The starting design is an antibody Fv that meets its target, a BON domain-containing protein from Rhizobium, through the three CDR loops of its heavy chain. They lie across two neighbouring helices and the loops that follow them. All structures here, and every stated effect on binding, come from prediction rather than laboratory testing.

Target sequence: MVFKPGTFFGEQPEIEVEFKNHAKLEEDIANALAVAGGIDAADVNVTVDGAGVVLSGSVATQEEIARATAVAEAISGTHPVRNDIAIG

Starting design: VH: QVQLVESGGGLVKPGGSLRLSCAASGFTFSLSGLNWVRQAPGKGLEWVGRILSEAYNYTTDHAAPVKGRFAISRDDSENTLYLQMNSLKTEDTAVYYCTTRVVLDEGGSLYLGFVWGQGTMVTVSS VL: DIQMTQSPSSLSASVGDRVTITCRAGQSISTQLNWYQQKPGKAPKLLIYAASDLQSGVPSRFSGSGSGTDFTLTISSLQREDFATYYCQQYYGYLSFGGGTKVEIK

Computed backbone of the complex, before any changes:
């Protein structure tokens, strides 16, 4: 969920538009991770918020963490990617 | 195999219009932001504009010299990028390339470089 | 716009020479820089991506280095087929290109 300050009087809230875009970005990254070679992404979670993309969960190797991060960065464009994936 | 193919170039008079197409294959087109780049004869490479993916609401951006005259669109169901060029000027004469950063090819291999089409020539002259 | 200053604009070299081409970005672009080779009448061919990663099928005599604002393409032993124009390109923001370096036979 993207946190936004309360709406100003007379202005439209932007939360609905940002949420919809964030959900599509999450879907695109998750789908790419699912088909990318060299990653078992079954336990990888993708969360998108106003600050960027967060990858969490677990993979088997450090190489898989690096590969997952690279996929997410290529899709996220200018949104930063934070990697909270554990090896496990 | 990852491929981009431009088409629609030709000779047009100043003030005229032309629509370029870029057909893509071999990768997941819908994930990519897509770019048009041009090269005037004997000159360097110049970014023209881009269109982002659905996740970014298909937002477009254009270089200053073409803003208001060129429009970029895409059709993800047809894997095709378009450039609509209006109010053409002689300084728009160039080879036009589409290029994109491919994330994954069809086989799921990570491909983090840019792929380019062969280009299509646009000549604007009287 | 992120300005890319590429130098030199041209150079003359012999087969076997070591060639160094530089690009400077007007702001930090991390490692988001590509190097291309272009021959007349052809599209740019990717050599190096992410500042230092060699594209598949590109000979190992090509190498890239740098991060932040200063980047270098090196050809360790120039071959006959390497006479071409080389461009750097950043993708941190809207794409932009260096002005090119034409490598000619001495």
């Amino acid at each position: 969920m993207v946190f936004k300050p309360g709406t100003f009087f007379g202005e439209q809230p932007e939360i609905e538009v940002e949420f919809k875009n964030h959900a599509k970005l999450e879907e695109d990254i998750a789908n790419a991770l699912a088909v990318a070679g060299g990653i078992d992404a079954a336990d990888v979670n993708v969360t998108v918020d106003g600050a960027g993309v967060v990858l969490s969960g677990s993979v088997a190797t450090q190489e898989e963490i690096a590969r997952a991060t690279a996929v997410a960065e290529a899709i996220s464009g200018t949104h930063p990617v934070r990697n909270d994936i554990a090896i496990g | 195999q990852v491929q981009l193919v431009e088409s629609g170039g030709g000779l047009v008079k100043p003030g005229g219009s032309l629509r370029l197409s870029c057909a893509a294959s071999g990768f997941t087109f819908s994930l990519s932001g897509l770019n048009w780049v041009r090269q005037a004869p004997g000159k360097g490479l110049e970014w023209v504009g881009r269109i982002l993916s659905e996740a970014y609401n298909y937002t477009t951006d254009h270089a200053a010299p073409v803003k208001g005259r060129f429009a970029i669109s895409r059709d993800d169901s047809e894997n095709t990028l378009y450039l609509q060029m209006n109010s053409l000027k002689t300084e728009d004469t160039a080879v036009y390339y589409c290029t994109t950063r491919v994330v994954l090819d069809e086989g799921g291999s990570l491909y983090l470089g840019f792929v380019w089409g062969q280009g299509t020539m646009v000549t604007v002259s009287s | 716009d992120i300005q890319m200053t590429q130098s030199p604009s041209s150079l003359s070299a012999s087969v076997g020479d070591r060639v160094t081409i530089t690009c400077r970005a007007g702001q930090s672009i991390s490692t988001q820089l590509n190097w291309y080779q272009q021959k007349p009448g052809k599209a740019p061919k990717l050599l190096i991506y992410a500042a230092s990663d060699l594209q598949s099928g590109v000979p190992s005599r090509f190498s890239g280095s740098g991060s932040g604002t200063d980047f270098t393409l090196t050809i360790s032993s120039l071959q006959r087929e390497d006479f071409a124009t080389y461009y750097c390109q950043q993708y941190y923001g809207y794409l932009s290109f260096g002005g090119g370096t034409k490598v000619e036979i001495k």

Binder residues are marked HC (heavy chain) or LC (light chain) and numbered sequentially along each chain. Unmarked residues are the target's.

In CDR-H1, HC Leu31 lies between the helices, against Asp28 and Ile75. In CDR-H2, HC Glu54 forms a salt bridge with Lys24, HC Ala55 touches Lys24 and Leu25, and HC Tyr56 rests on Leu25 while hydrogen bonding to His79 and the Ser76 backbone. CDR-H3 covers a largely nonpolar patch of Ala32, Ala36, Val71, Ala74 and Ile75, and HC Gly108 pairs backbone to backbone with Gly37. This design is the first reference. Each mutant is built on and compared with the reference, which is replaced whenever a mutant improves on it.

HC Leu110Tyr, in CDR-H3, is predicted to weaken binding. The leucine sits against Val71, whereas the mutant cannot be placed reliably, so the tyrosine's contacts are unknown. A long, rigid ring may be too much for this spot.

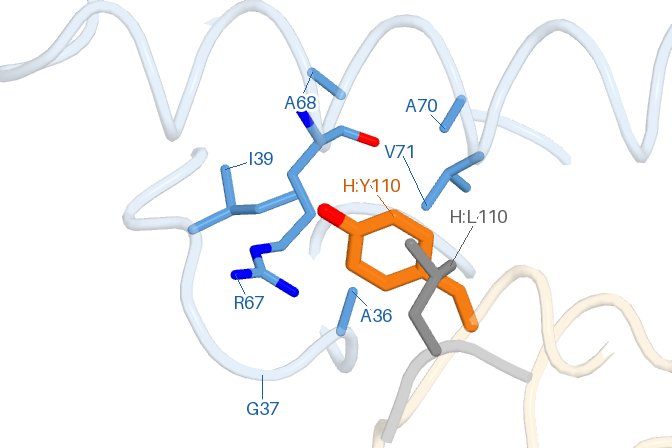
HC Leu110Tyr laid onto the reference pose near Ala36, Arg67 and Val71, with the old side chain gray, the new one orange and target residues blue. In every panel, a dashed line is a polar contact in that particular model; only those that persist from model to model count as bonds in the text.

With HC Leu104Lys, also in CDR-H3, predicted binding weakens sharply. The leucine covers Ala32 and Ala36, and the mutant's pose is uncertain. Alanines offer nothing to compensate a charge, which probably makes lysine a poor partner.

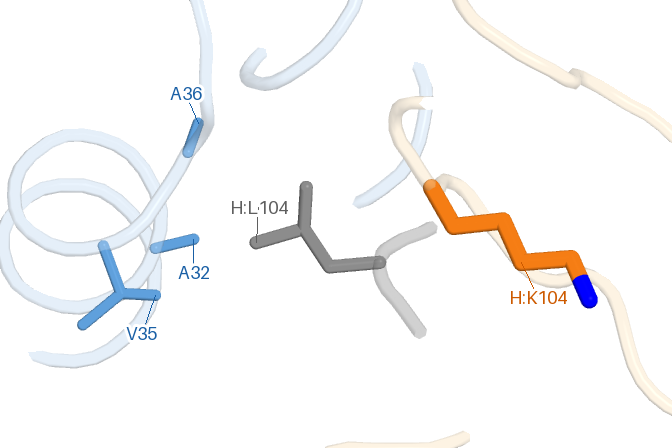
HC Leu104Lys laid onto the reference pose, beside Ala32, Val35 and Ala36.

The neighbouring mutation HC Val103Met is expected to weaken binding. Valine fits against Ala74 and Ile75, and again no dependable pose emerges for the mutant. Methionine is also nonpolar, so its length and flexibility are the likelier problem.

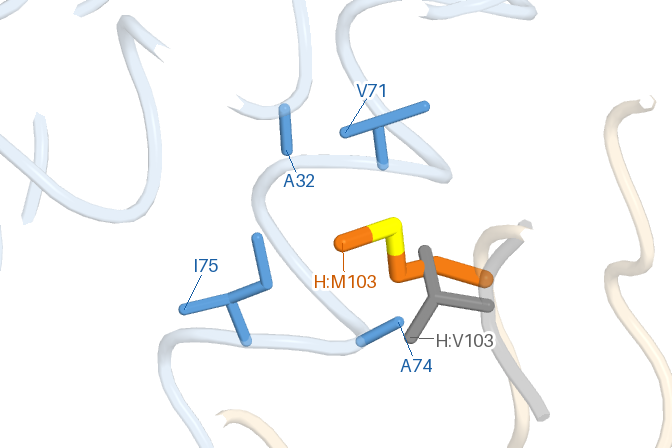
HC Val103Met with Ala32, Val71, Ala74 and Ile75.

HC Leu31Trp is predicted to strengthen binding greatly. The tryptophan keeps the leucine's contacts with Asp28 and Ile75 and extends to Asn31 and Ala32, so its broad ring appears to cover surface that leucine leaves bare. The pose shifts, bringing HC Tyr56 against Ser76 and taking HC Leu110 off Val71. This mutant becomes the reference.

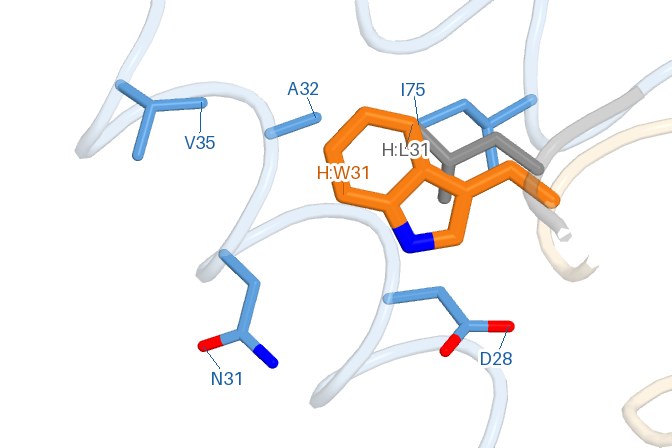
HC Leu31Trp among Asp28, Asn31, Ala32, Val35 and Ile75.

Together, HC Thr59Ser and HC Val103Glu weaken binding in the model. HC position 59, in CDR-H2, has no consistent contact with either side chain. At HC position 103, valine now touches Val71, Ala74 and Ile75, while glutamate trades Ile75 for Ala70. As the binder moves, HC Leu104 reaches Val71 and HC Glu54 stops resting against Lys24. A carboxylate on a nonpolar patch is the plausible cost, though the mutations are not tested separately.

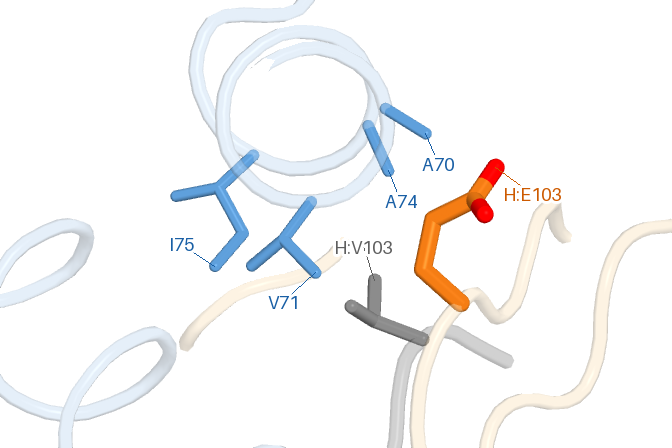
HC Val103Glu with Ala70, Val71, Ala74 and Ile75.

HC Arg50Pro, in CDR-H2, leaves predicted binding about the same. Neither residue engages the target steadily. The pose moves and HC Tyr56 loses its hydrogen bond to His79, apparently at little net cost. The arginine stays.

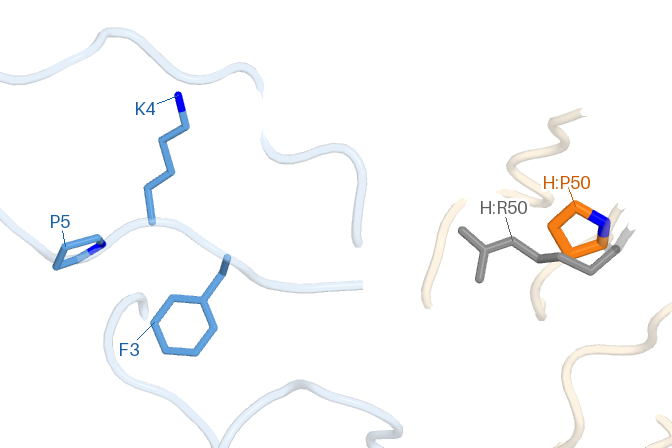
HC Arg50Pro with Phe3, Lys4 and Pro5.

LC Gln32Tyr, in CDR-L1, also makes little difference to predicted binding. Tyrosine reaches His79, where glutamine has no lasting contact, but that touch seems to add little. The reference is unchanged.

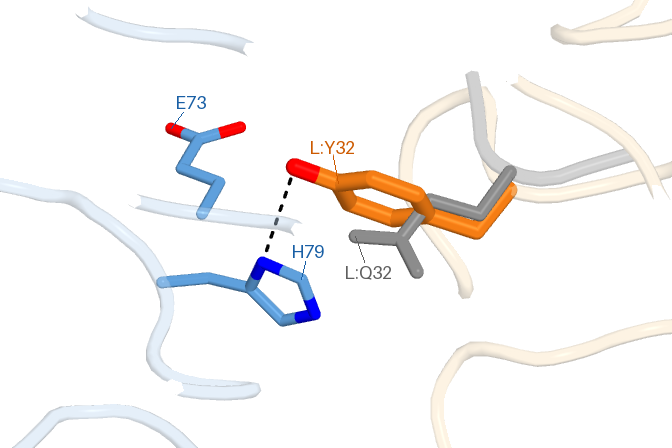
LC Gln32Tyr near Glu73 and His79.

For HC Arg101Lys, in CDR-H3, the prediction is stronger binding. Arginine only leans on Ala74. Lysine keeps that contact and hydrogen bonds to the backbone of Glu73 and Ser76, where the helix ends. Carbonyls at a helix's C-terminal end lack their usual partners, and the compact ammonium group may suit them better than a flat guanidinium. In the adjusted pose, HC Tyr56 moves its backbone hydrogen bonding from Ser76 to Gly77 and Thr78, while HC Val103 leaves Ala74 and HC Leu104 leaves Ala32. The mutation is carried forward.

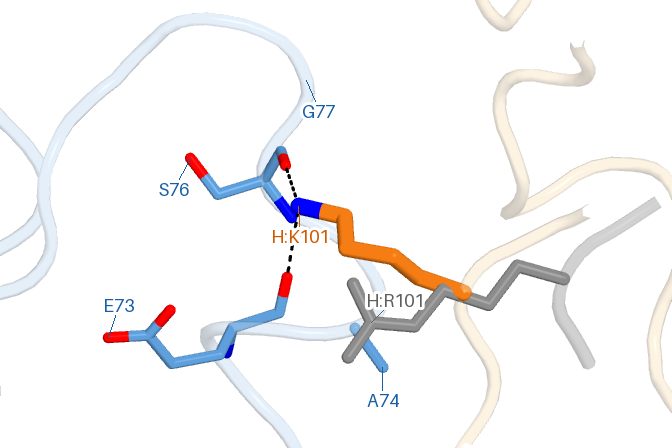
HC Arg101Lys with Glu73, Ala74, Ser76 and Gly77.

The mutant combining HC Leu52Ile and LC Tyr91Phe is predicted to bind much more weakly. HC Leu52, in CDR-H2, grazes Gly77 and Thr78, whereas isoleucine grazes Glu18. LC position 91, in CDR-L3, has no consistent contact before or after. The binder shifts, HC Leu112 meets Ala70, and HC Lys101 loses its bond to Ser76. Such marginal contacts at the mutated sites explain little. Either mutation might disturb the support of the binding loops.

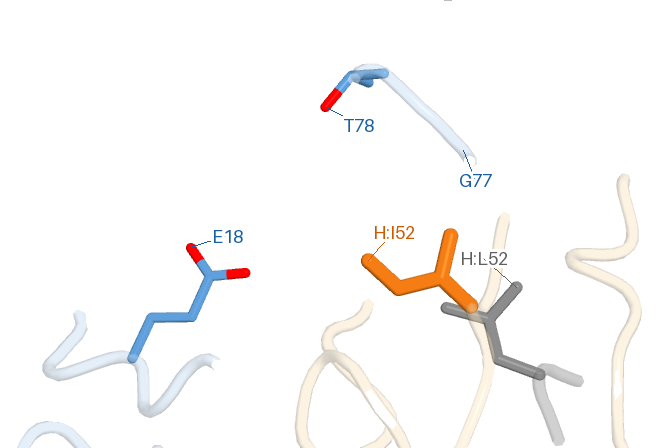
HC Leu52Ile with Glu18, Gly77 and Thr78.

Pairing the reversion HC Trp31Leu with HC Tyr56Phe greatly weakens predicted binding. Leucine retains Asp28 and Ile75 but gives up the tryptophan's reach to Asn31, Ala32 and Val35. Phenylalanine stays near Leu25, Gly77 and His79, but the tyrosine's hydrogen bonds to His79 and the backbone of Gly77 and Thr78 are gone. HC Lys101 also lets go of Ser76 as the pose changes. Both mutations could contribute, and this mutant cannot divide the loss between them.

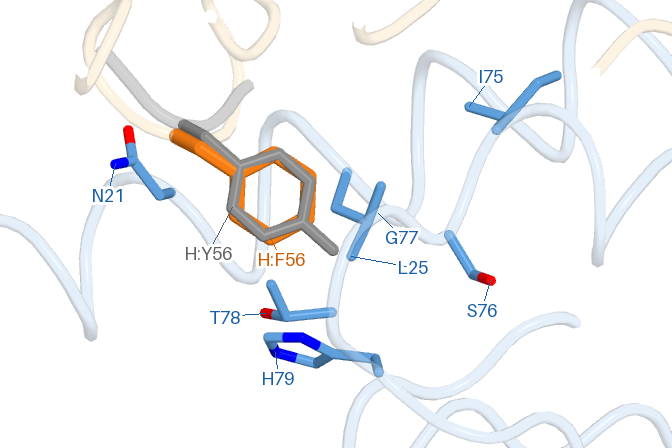
HC Tyr56Phe, with the old binder laid onto the new pose, near Leu25, Ser76, Gly77, Thr78 and His79.

HC Leu110Thr with LC Gln32Tyr is predicted to strengthen binding. HC Leu110 by now touches only Arg67. Threonine keeps that contact, adds Ala36 and hydrogen bonds to the Gly37 backbone, as a small polar residue is well equipped to do. LC Tyr32, unlike the glutamine, lies against Glu73, His79 and Pro80 and hydrogen bonds to Glu73 and the Val81 backbone.

With the accompanying shift, HC Lys101 gains a bond to His79, HC Gly108 pairs with the Gly38 backbone and HC Leu112 reaches Ala70, while HC Tyr56 loses its bonds to Thr78 and His79. The tyrosine mutation alone was neutral in an earlier reference and the threonine is never tested alone, so the gain belongs to the pair. Both enter the reference.

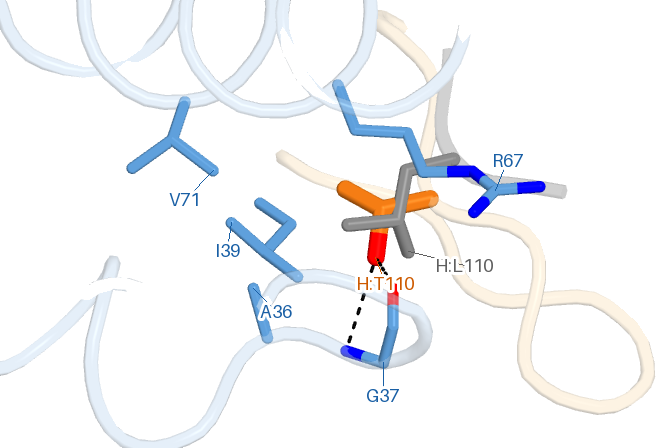
HC Leu110Thr with Ala36, Gly37, Ile39, Arg67 and Val71.

A large drop in predicted binding follows HC Leu112Tyr, in CDR-H3. Leucine lies along the helix at Ala70, Glu73 and Ala74, but tyrosine holds no steady contact. In the altered pose, HC Val103 and HC Leu104 recover their alanine contacts, while HC Lys101 loses its bonds to Glu73, Ser76 and His79. The ring probably does not fit this close approach and displaces the binder.

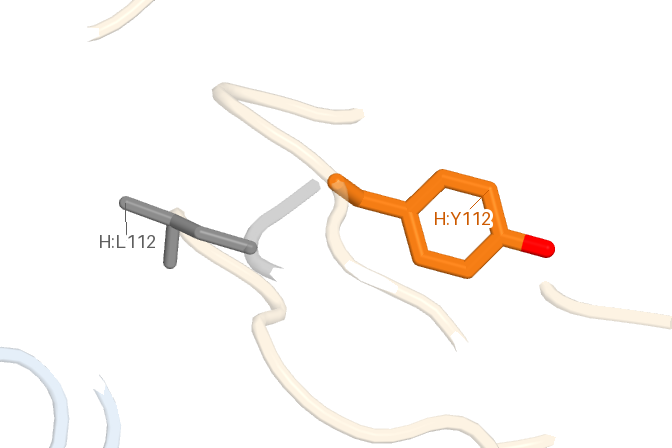
HC Leu112Tyr, with the old binder laid onto the new pose and no target residue close enough to draw.

HC Ser109Leu, in the same loop, is expected to weaken binding severely. Serine only brushes Gly37 and Arg67, and leucine makes no lasting contact. The pose changes, with HC Tyr56 slipping from Gly77 back to Ser76, HC Val103 settling on Ala74 and Ile75, and HC Lys101 losing Glu73. The serine's own contacts are too slight to explain this, but a small polar residue may help maintain the loop's shape.

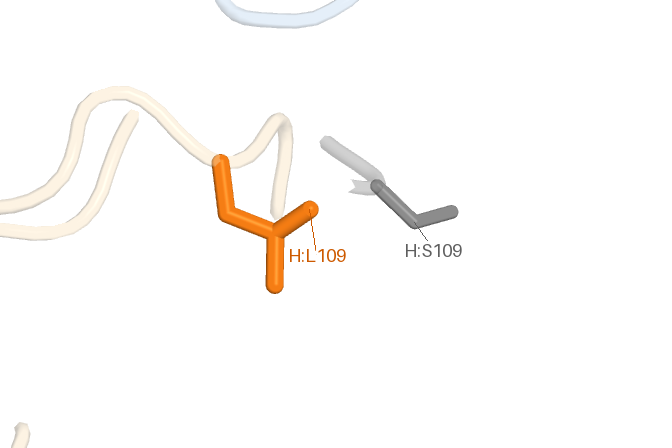
HC Ser109Leu, with the old binder laid onto the new pose and no target residue near enough to show.

Predicted binding is essentially unchanged by HC Leu52Met. Methionine rests on Gly77, which leucine just grazes, but a glycine offers little extra surface to bury. The reference keeps leucine.

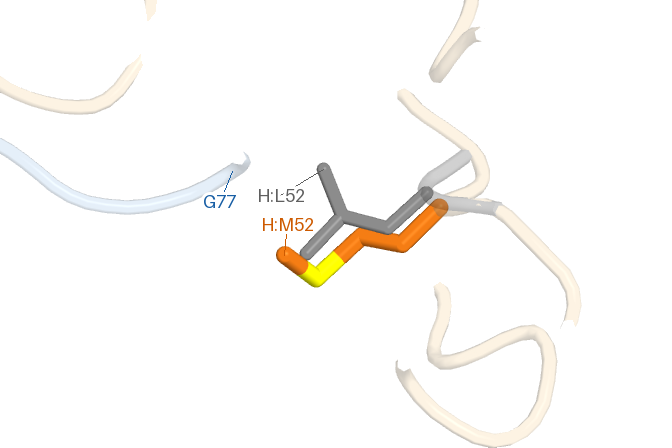
HC Leu52Met beside Gly77.

HC Asp105Ser, in CDR-H3, has no appreciable effect on predicted binding. Both residues merely skim Gly37, which suggests that the charge matters little here. The mutation is not kept.

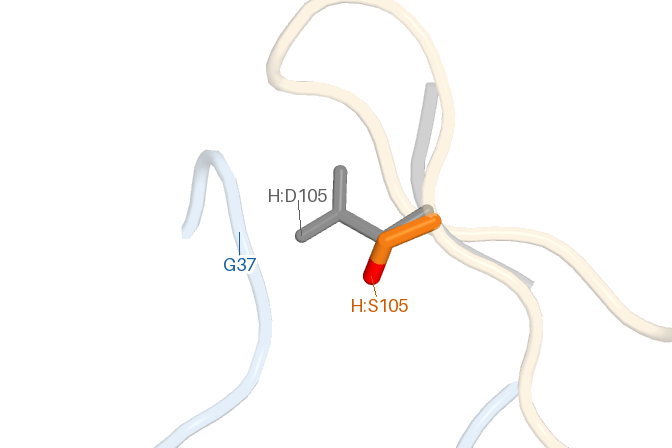
HC Asp105Ser beside Gly37.

On its own, HC Tyr56Phe is predicted to weaken binding greatly. Tyrosine touches Leu25 and Gly77 and hydrogen bonds to the Gly77 backbone, while phenylalanine touches Leu25 and Ser76 with no such bond. The binder shifts, and although HC Trp31 picks up Val35, bonds are lost from HC Lys101 to Ser76, HC Gly108 to Gly38 and HC Thr110 to Gly37. Since only a hydroxyl is removed, that group appears to hold the wider interface in register.

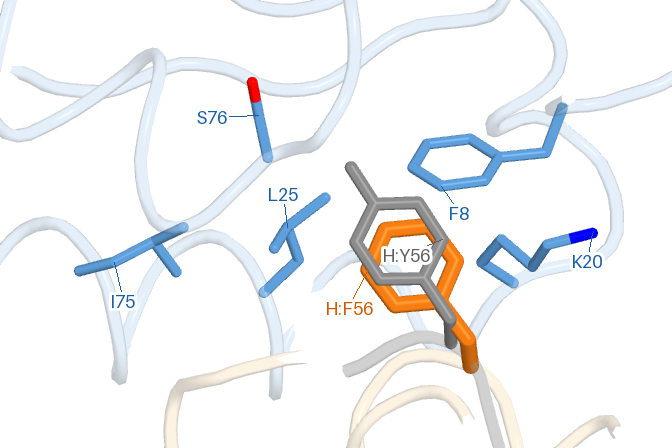
HC Tyr56Phe, with the old binder laid onto the new pose, near Phe8, Lys20, Leu25, Ile75 and Ser76.

LC Tyr92Trp, in CDR-L3, neither strengthens nor weakens predicted binding appreciably. Despite a shift in pose, both rings lie against His79 and Pro80, and the residue's backbone bonds to His79 either way. Either aromatic seems adequate, and tyrosine stays.

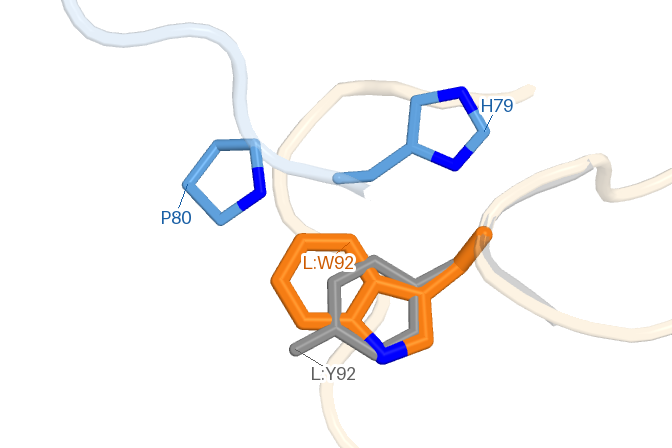
LC Tyr92Trp with His79 and Pro80.

The best design overall carries HC Leu31Trp, HC Arg101Lys, HC Leu110Thr and LC Gln32Tyr. It is predicted to bind much more strongly than the starting design, and its interface is modelled with confidence.

Final design: VH: QVQLVESGGGLVKPGGSLRLSCAASGFTFSWSGLNWVRQAPGKGLEWVGRILSEAYNYTTDHAAPVKGRFAISRDDSENTLYLQMNSLKTEDTAVYYCTTKVVLDEGGSTYLGFVWGQGTMVTVSS VL: DIQMTQSPSSLSASVGDRVTITCRAGQSISTYLNWYQQKPGKAPKLLIYAASDLQSGVPSRFSGSGSGTDFTLTISSLQREDFATYYCQQYYGYLSFGGGTKVEIK

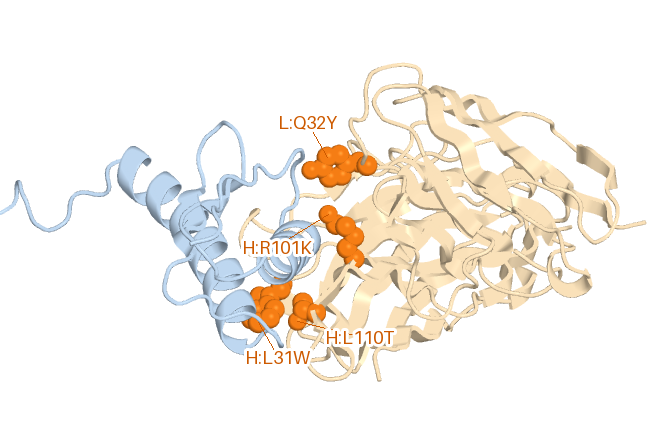
The whole final complex, with the target pale blue, the binder pale orange and side chains that differ from the start as orange spheres.

On this target, the predictions favor nonpolar cover for the helices, anchored by hydrogen bonds where they end. The best-supported choices are a broad tryptophan at HC position 31 across Asp28, Asn31, Ala32 and Ile75, a tyrosine with its hydroxyl at HC position 56 by Leu25 and Gly77, and a lysine at HC position 101 for the backbone of Glu73 and Ser76. HC Thr110 at Gly37 and LC Tyr32 at Glu73 and the His79 to Val81 loop are favored as a pair, with an aromatic at LC position 92 alongside His79 and Pro80.

CDR-H3 fares best with modest aliphatic side chains at HC Val103, HC Leu104 and HC Leu112, and with the small HC Ser109 left in place. The predictions argue against charges facing the alanine-rich patch, a longer side chain at HC position 103, tyrosine at HC positions 110 or 112, and any change that pulls HC Tyr56 or HC Lys101 off the target's backbone.